# Nanobody substitutions against a DUF3783 domain-containing protein

Target, a DUF3783 domain-containing protein from core chlorophytes: MVRIDTDSSGGLGGTTENVFGPLAVLVVGFLPEEYQAFRAMMVDIEADMVKVVPCSKALLAGSLQQAMESEYPQYEQPPLGQRRALFLSGMYGSEVVELIAAYREAGLPPCAFAAAVPNNWQRNVKELSEAVWRDHAAMMAKQQQQPGGIEDSY

Starting nanobody, numbered sequentially along the chain: DVQLVESGGGLVQAGGSLRLSCAASGFTVDDYIVYWGRQAPGKGREWVSGITAGDGGTAYASSVKGRFTISRDNAKNTLYLQMNNLKPEDTALYYCVKLNLTINDFTGQLRLHEYWGQGTQVTVSS

Modelled complex:
Amino acid sequence: MVRIDTDSSGGLGGTTENVFGPLAVLVVGFLPEEYQAFRAMMVDIEADMVKVVPCSKALLAGSLQQAMESEYPQYEQPPLGQRRALFLSGMYGSEVVELIAAYREAGLPPCAFAAAVPNNWQRNVKELSEAVWRDHAAMMAKQQQQPGGIEDSY
Amino acid sequence: DVQLVESGGGLVQAGGSLRLSCAASGFTVDDYIVYWGRQAPGKGREWVSGITAGDGGTAYASSVKGRFTISRDNAKNTLYLQMNNLKPEDTALYYCVKLNLTINDFTGQLRLHEYWGQGTQVTVSS
């Protein structure tokens, strides 16, 4: 992973000066083979310093902070019907872009992407996942109508 | 409105050189990550080279490193790709892309917006 520092001229859509939270990724709703493929992708882009937290049933019931600060998380198959989401913490905007691009290139199944921010840090993980998924689904419906030259994604 | 117009493509013999231009309007190229991508017939899109906002850190795909040079002219609001020692494998539609990343302040939802040019064709004959 190549770290690209933004300078004072604006950066990556205004996100780089607001690095929040520990360097971690919370992985919600991934089946065992999907989770393993995601872990392999993170190694392939040399992001093995990023803590990968598989979201258990217990973590779904808690706050985003509790999940991101979890020590020694163990993979647990998600509850039936849990939508896929990735919560990214402690990353610069350039690292977020690289991760999302690698996710797409790895051919992993669609998921919603979100960052840890001050306003969601204490919010319940299950509720957040549902909120982010609703916006993701709405955006996907609009995207199929866009003409060439613009491509929205999570 | 954001617009990206590529030019400078054409037919060139292997070993030759081309310089591609991407004229941008509706935004300042210095303020965003911009990159060149390409798509060969029957293949997926490939990232080629990018330049960061501000002081212009550059990166290159391994397949073009040492042969291609990305640069930016802020006065003309234009991105360039100098392509040297061209190979038949470089044959593709080349396009430039503006990246914008946004975050929802309440949910944290991320959106990555990519604005694309129409592209300029590069054909390298053997």

All structures and binding outcomes here are computed predictions, and none comes from an assay.

1. With A53->W + N100->D + L110->D, the nanobody is far less likely to bind, by the model, so the starting sequence remains the working design. Binder A53 and N100 have no stable target contacts, but L110, in CDR3, nestles among target L88, V96, F113, A114 and A115. The variant cannot be placed reliably. Burying a carboxylate in that hydrophobic patch is the likeliest cause, though the other substitutions may contribute.

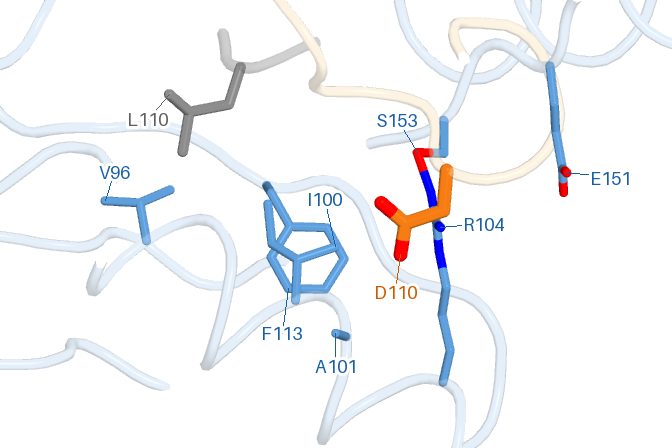
L110->D overlaid on the earlier pose, with the old side chain gray, the new one orange, and target residues including V96, I100 and F113 blue. Only one of the repeated predictions is pictured each time, with dashes for its possible hydrogen bonds; the text follows the consensus of the predictions, so the two can differ.

2. D30->H + Q109->V + R111->F scores about level with the working design and is set aside. Binder position 30, in CDR1, stays off the interface. In CDR3, valine keeps the glutamine's contact with target D135 and adds V132, while phenylalanine keeps the arginine's contact with target M139 and adds Y154. The pose shifts and binder T107 gains a hydrogen bond to target D135, yet these additions bring no net benefit.

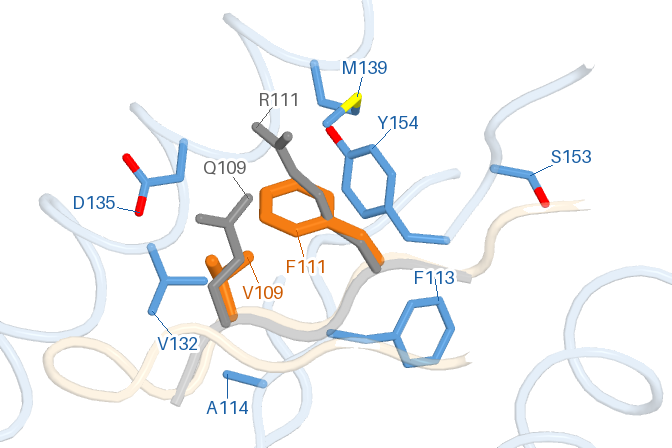
Q109->V + R111->F beside target V132, D135, M139 and Y154.

3. Predicted affinity is essentially unchanged by D55->N + Q109->V, and neither substitution is kept. Neutralizing D55 in CDR2 removes a possible repulsion from target D7, but the asparagine finds no lasting partner. The valine again reaches target V132 and D135 in a shifted pose, which again seems to count for little.

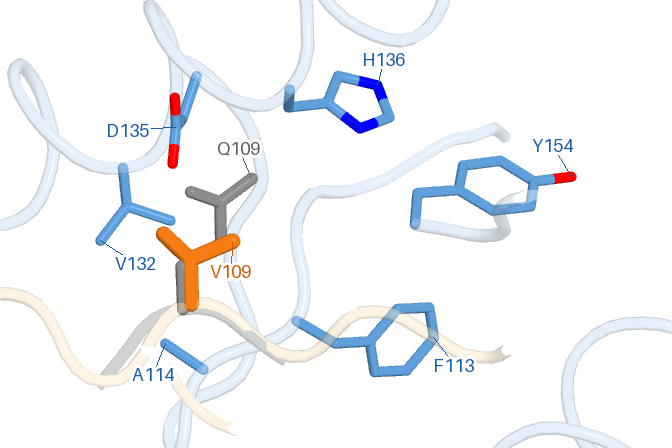
Q109->V with target V132, D135 and H136.

4. F106->N + L110->I + H113->D is predicted to bind more tightly and becomes the working design. All three lie in CDR3. Position 106 trades a backbone hydrogen bond to target R123 for a hydrogen bond to N119. Isoleucine preserves the leucine's packing and its backbone pairing with target F113. Position 113 switches its hydrogen bond from target D152 to S153, though the aspartate sits near target E151. Binder N104 and T107 gain bonds to target D135, while a salt bridge and two backbone pairings with the target's C-terminal strand disappear. No single substitution can claim the gain.

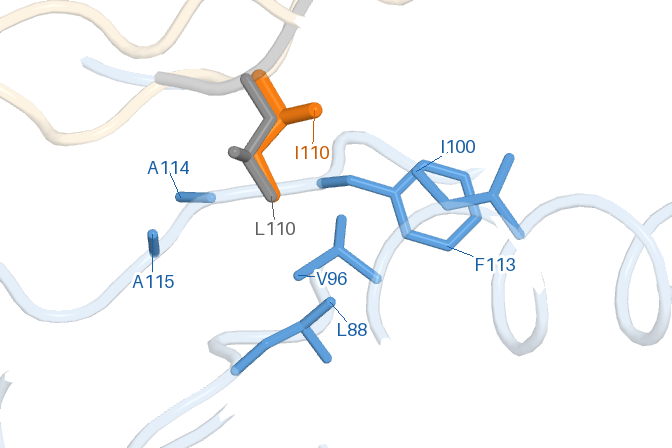
L110->I among target L88, V96, I100 and F113 to A115.

5. Predicted affinity rises with L99->V + Q109->F, and both are carried forward. Binder L99 only grazes target V97, whereas the β-branched valine sits firmly against it. Binder Q109, by now touching target V132 and D135, gives way to a ring lying along D135, H136 and M139, a helical surface that plausibly suits a broad, flat side chain. Binder I33, Y35 and W47 also gain contacts with target G93, V97 and E98, respectively, so the benefit may be spread across both helices.

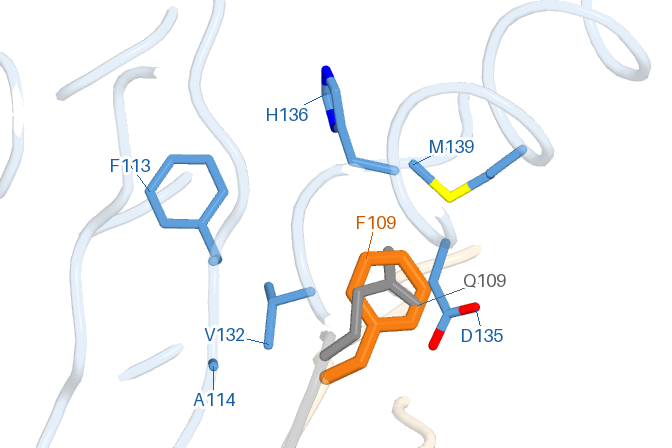
Q109->F beside target V132, D135, H136 and M139.

6. L101->S + Y115->S is expected to be a weaker binder and is dropped. In CDR3, L101 covers target G93 and V96; serine leaves them and touches target L12 instead. Binder Y115 only brushes target G149 and I150, and its replacement holds no regular contact. The lost packing at 101 is a reasonable explanation, although binder W47 also loses a backbone hydrogen bond to target E105.

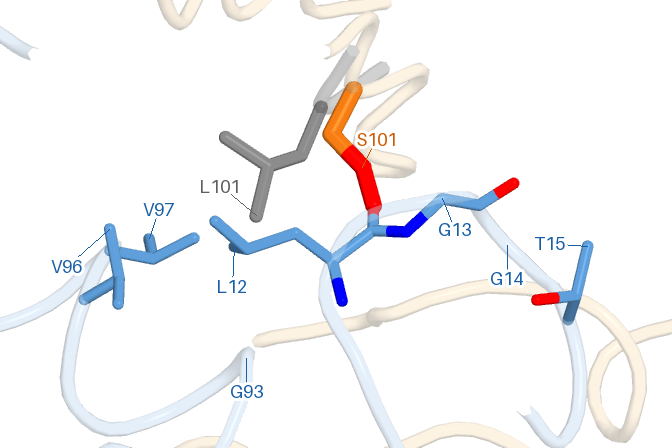
L101->S with target L12, G93 and V96.

7. The variant T107->A + F109->I scores below the working design, which stands. Alanine retains the bond to target N120, since that uses the binder's backbone. Isoleucine touches target V132 and D135 but gives up the ring's contacts with H136 and M139, which may be the cost. Contacts also rearrange elsewhere: binder R111 exchanges its bond to target S153 for a salt bridge with D135, and binder W47 lets go of target A101 and E105.

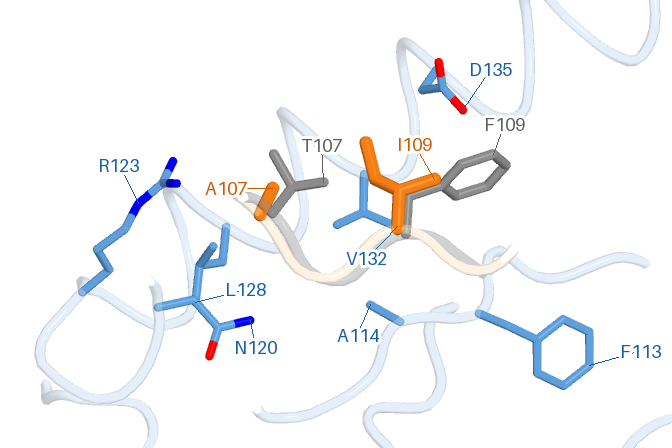
T107->A + F109->I near target N120, V132 and D135.

8. V99->I + F109->I + R111->G is predicted to bind more weakly and is not kept. Both isoleucines retain their predecessors' partners, which directs suspicion toward the glycine. Binder R111 leans on target M139 and hydrogen-bonds to S153; glycine keeps only a glancing contact with M139. The pose shifts, and binder R45, L112 and D113 lose their links to target D152, Y154 and S153. Since phenylalanine is tolerated at 111 in variant 2, bulk may matter more there than charge.

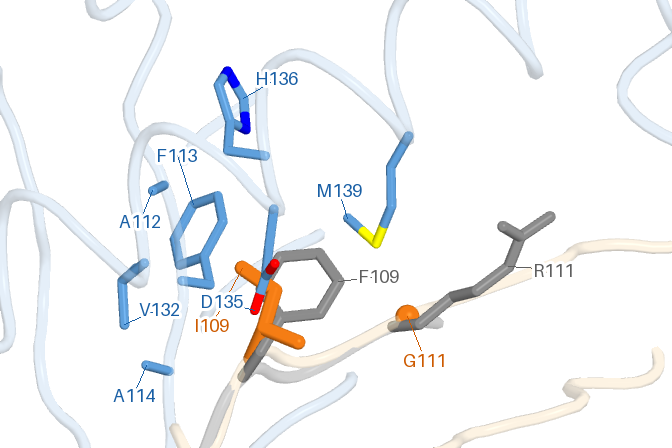
F109->I + R111->G with target D135, H136 and M139.

9. With T52->A + N106->G, the nanobody is more likely to bind, by the model, and this becomes the working design. In CDR2, position 52 gives up target I4 for a faint contact with S94. In CDR3, glycine sheds the hydrogen bonds to target N119 and R123 and merely skims that region. Binder Y35 gains a hydrogen bond to target R104. The local contacts do not explain the improvement, though glycine may let the loop turn more comfortably.

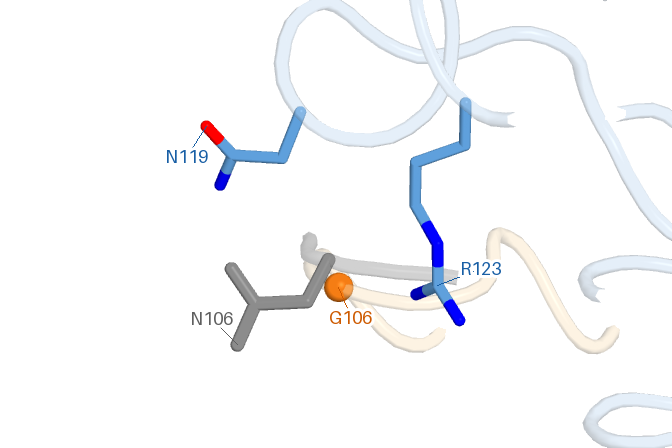
N106->G beside target N119 and R123.

10. Y35->W + E114->K makes predicted affinity fall sharply, and the pair is discarded. Tryptophan in CDR1 keeps target V97 and adds A101, but loses the tyrosine's hydrogen bond to target R104. That same arginine forms a salt bridge with binder E114 in CDR3, which lysine cannot replace; it only brushes target I150 and E151. Removing both polar partners of the arginine probably accounts for much of the drop.

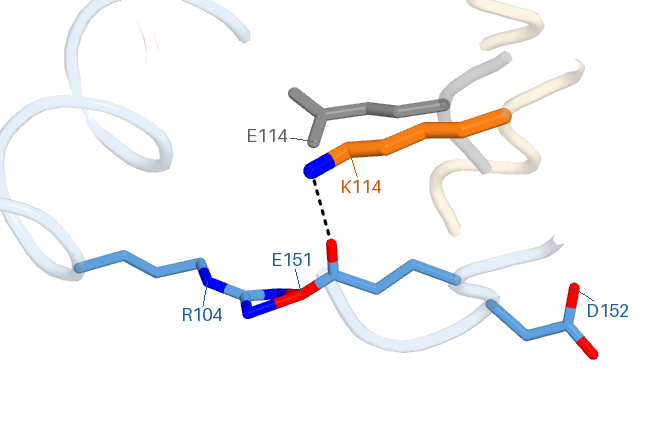
E114->K with target R104, E151 and D152.

11. I33->V + E114->D scores far below the working design and is also discarded. In CDR1, valine still touches target S94 and V97 but no longer reaches G93. Aspartate keeps the negative charge and pairs through its backbone with target D152, yet the salt bridge to target R104 is gone. Being one methylene shorter, it may simply lack the reach, although the trimmed side chain at binder position 33 could share the blame.

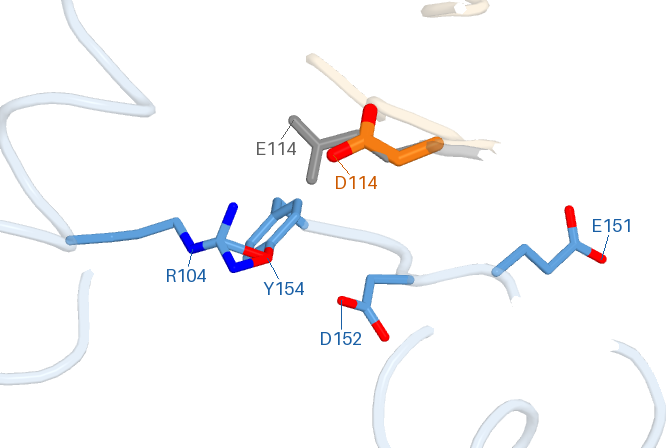
E114->D near target R104, D152 and Y154.

12. V34->T + L101->R + D105->E is expected to be a stronger binder and takes over as the working design. Binder position 34 stays out of contact, and position 105 keeps its backbone bond to target N119. Arginine offers the clearest change, preserving the leucine's contact with target G93 while adding a salt bridge to E17. Its aliphatic stem and charged tip seem suited to doing both, though it is not tested alone. Framework W116 also gains packing and backbone pairing with target I150.

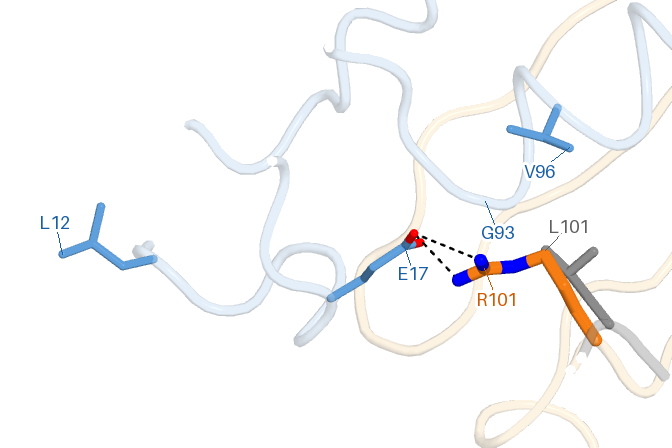
L101->R among target L12, E17, G93 and V96.

13. Predicted affinity falls with A52->L + G54->P, so CDR2 stays as it is. Leucine makes fuller contact with target S94 than alanine does, and proline meets target Y92 where glycine has no partner. These added contacts do not explain the loss. Proline may strain the loop, and binder E114 now lies near the like charge of target D152.

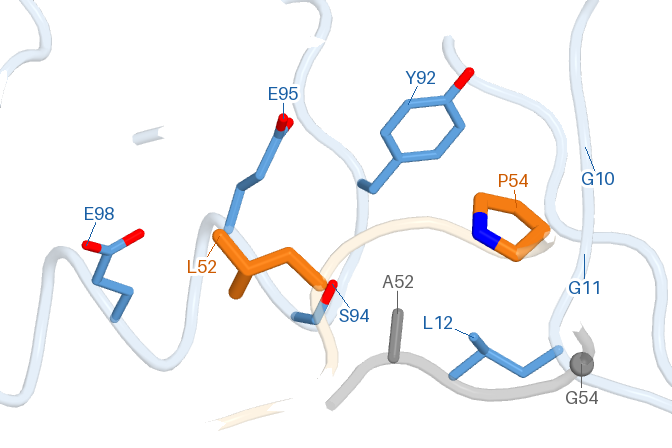
A52->L + G54->P near target Y92 and S94, with the earlier binder overlaid on the new pose.

14. The model makes G106->P + G108->P + I110->H much less likely to bind, and the working design is retained. The backbones of binder G106 and G108 hydrogen-bond to target R123 and A115, while I110 occupies the patch around target V96 and F113. The variant has no dependable placement, so its contacts are unknown. Proline restricts the backbone and lacks an amide hydrogen, and histidine brings polarity to a nonpolar site; any of these could disrupt the fit.

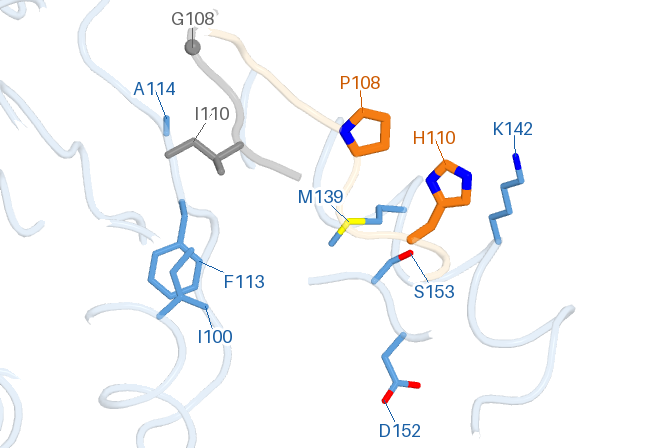
G108->P + I110->H overlaid on the earlier pose, with target I100, F113, A114 and M139.

15. T58->G + I110->F + E114->R is predicted to bind far more weakly and is rejected. Position 58, in CDR2, stays off the interface. Phenylalanine keeps the isoleucine's contacts and adds target L88 and I100, though crowding remains possible. Arginine finds a salt bridge with target D152, but puts a positive charge beside target R104, the glutamate's former partner. Together with variants 10 and 11, this suggests that the bridge to R104 is hard to replace.

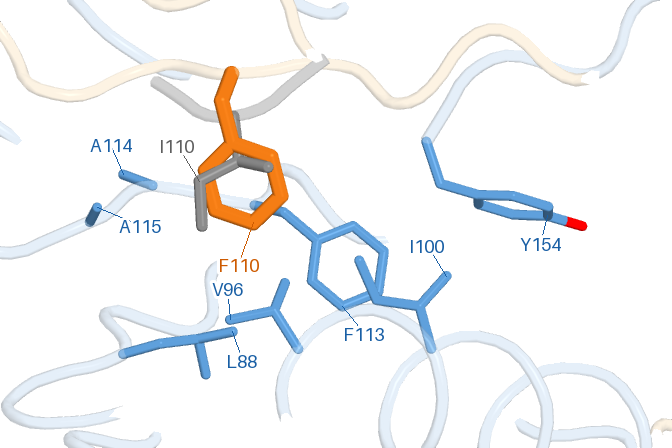
I110->F among target L88, V96, I100 and F113.

16. T58->S + V99->A scores below the working design and is not adopted. Neither threonine nor serine at binder position 58 holds a target contact. In CDR3, alanine scarcely reaches target V97, against which valine sits snugly. That lost hydrophobic contact is the likely cost, despite a new one between binder R101 and target V96.

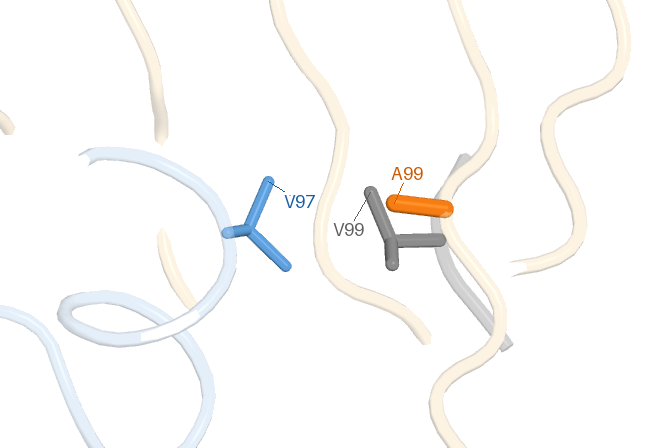
V99->A beside target V97.

The best design overall is variant 12, which has a confidently modelled interface and is predicted to bind far more tightly than the start: DVQLVESGGGLVQAGGSLRLSCAASGFTVDDYITYWGRQAPGKGREWVSGIAAGDGGTAYASSVKGRFTISRDNAKNTLYLQMNNLKPEDTALYYCVKVNRTINEGTGFIRLDEYWGQGTQVTVSS

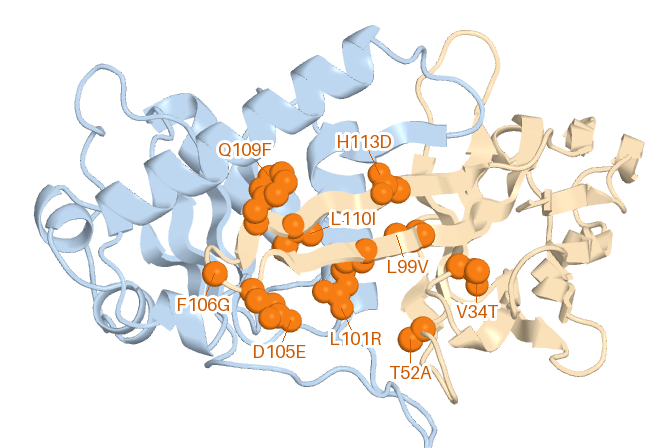
The final complex, with the target pale blue, the binder pale orange, and side chains that differ from the start as orange spheres.

The predictions favor a CDR3 that pairs backbone to backbone with two target strands: binder G108 and I110 with target A115 and F113, and binder L112 and E114 with target Y154 and D152. They prefer an aliphatic residue at binder position 110 for the hydrophobic patch, an aromatic ring at 109 along the helix bearing target H136 and M139, and a substantial side chain at 111. Around target G93 and V97, they favor binder I33, Y35 and V99, with R101 reaching out to target E17. Small residues fit at binder positions 52 and 106.

The most consistent preference is for glutamate at binder position 114, opposite target R104, since every variant that shortens it or reverses its charge scores far lower. The predictions also argue against polar residues at binder position 110, prolines at 106 and 108, and very small side chains at 99, 101 or 111. Because substitutions always come in groups here, each of these preferences remains an inference.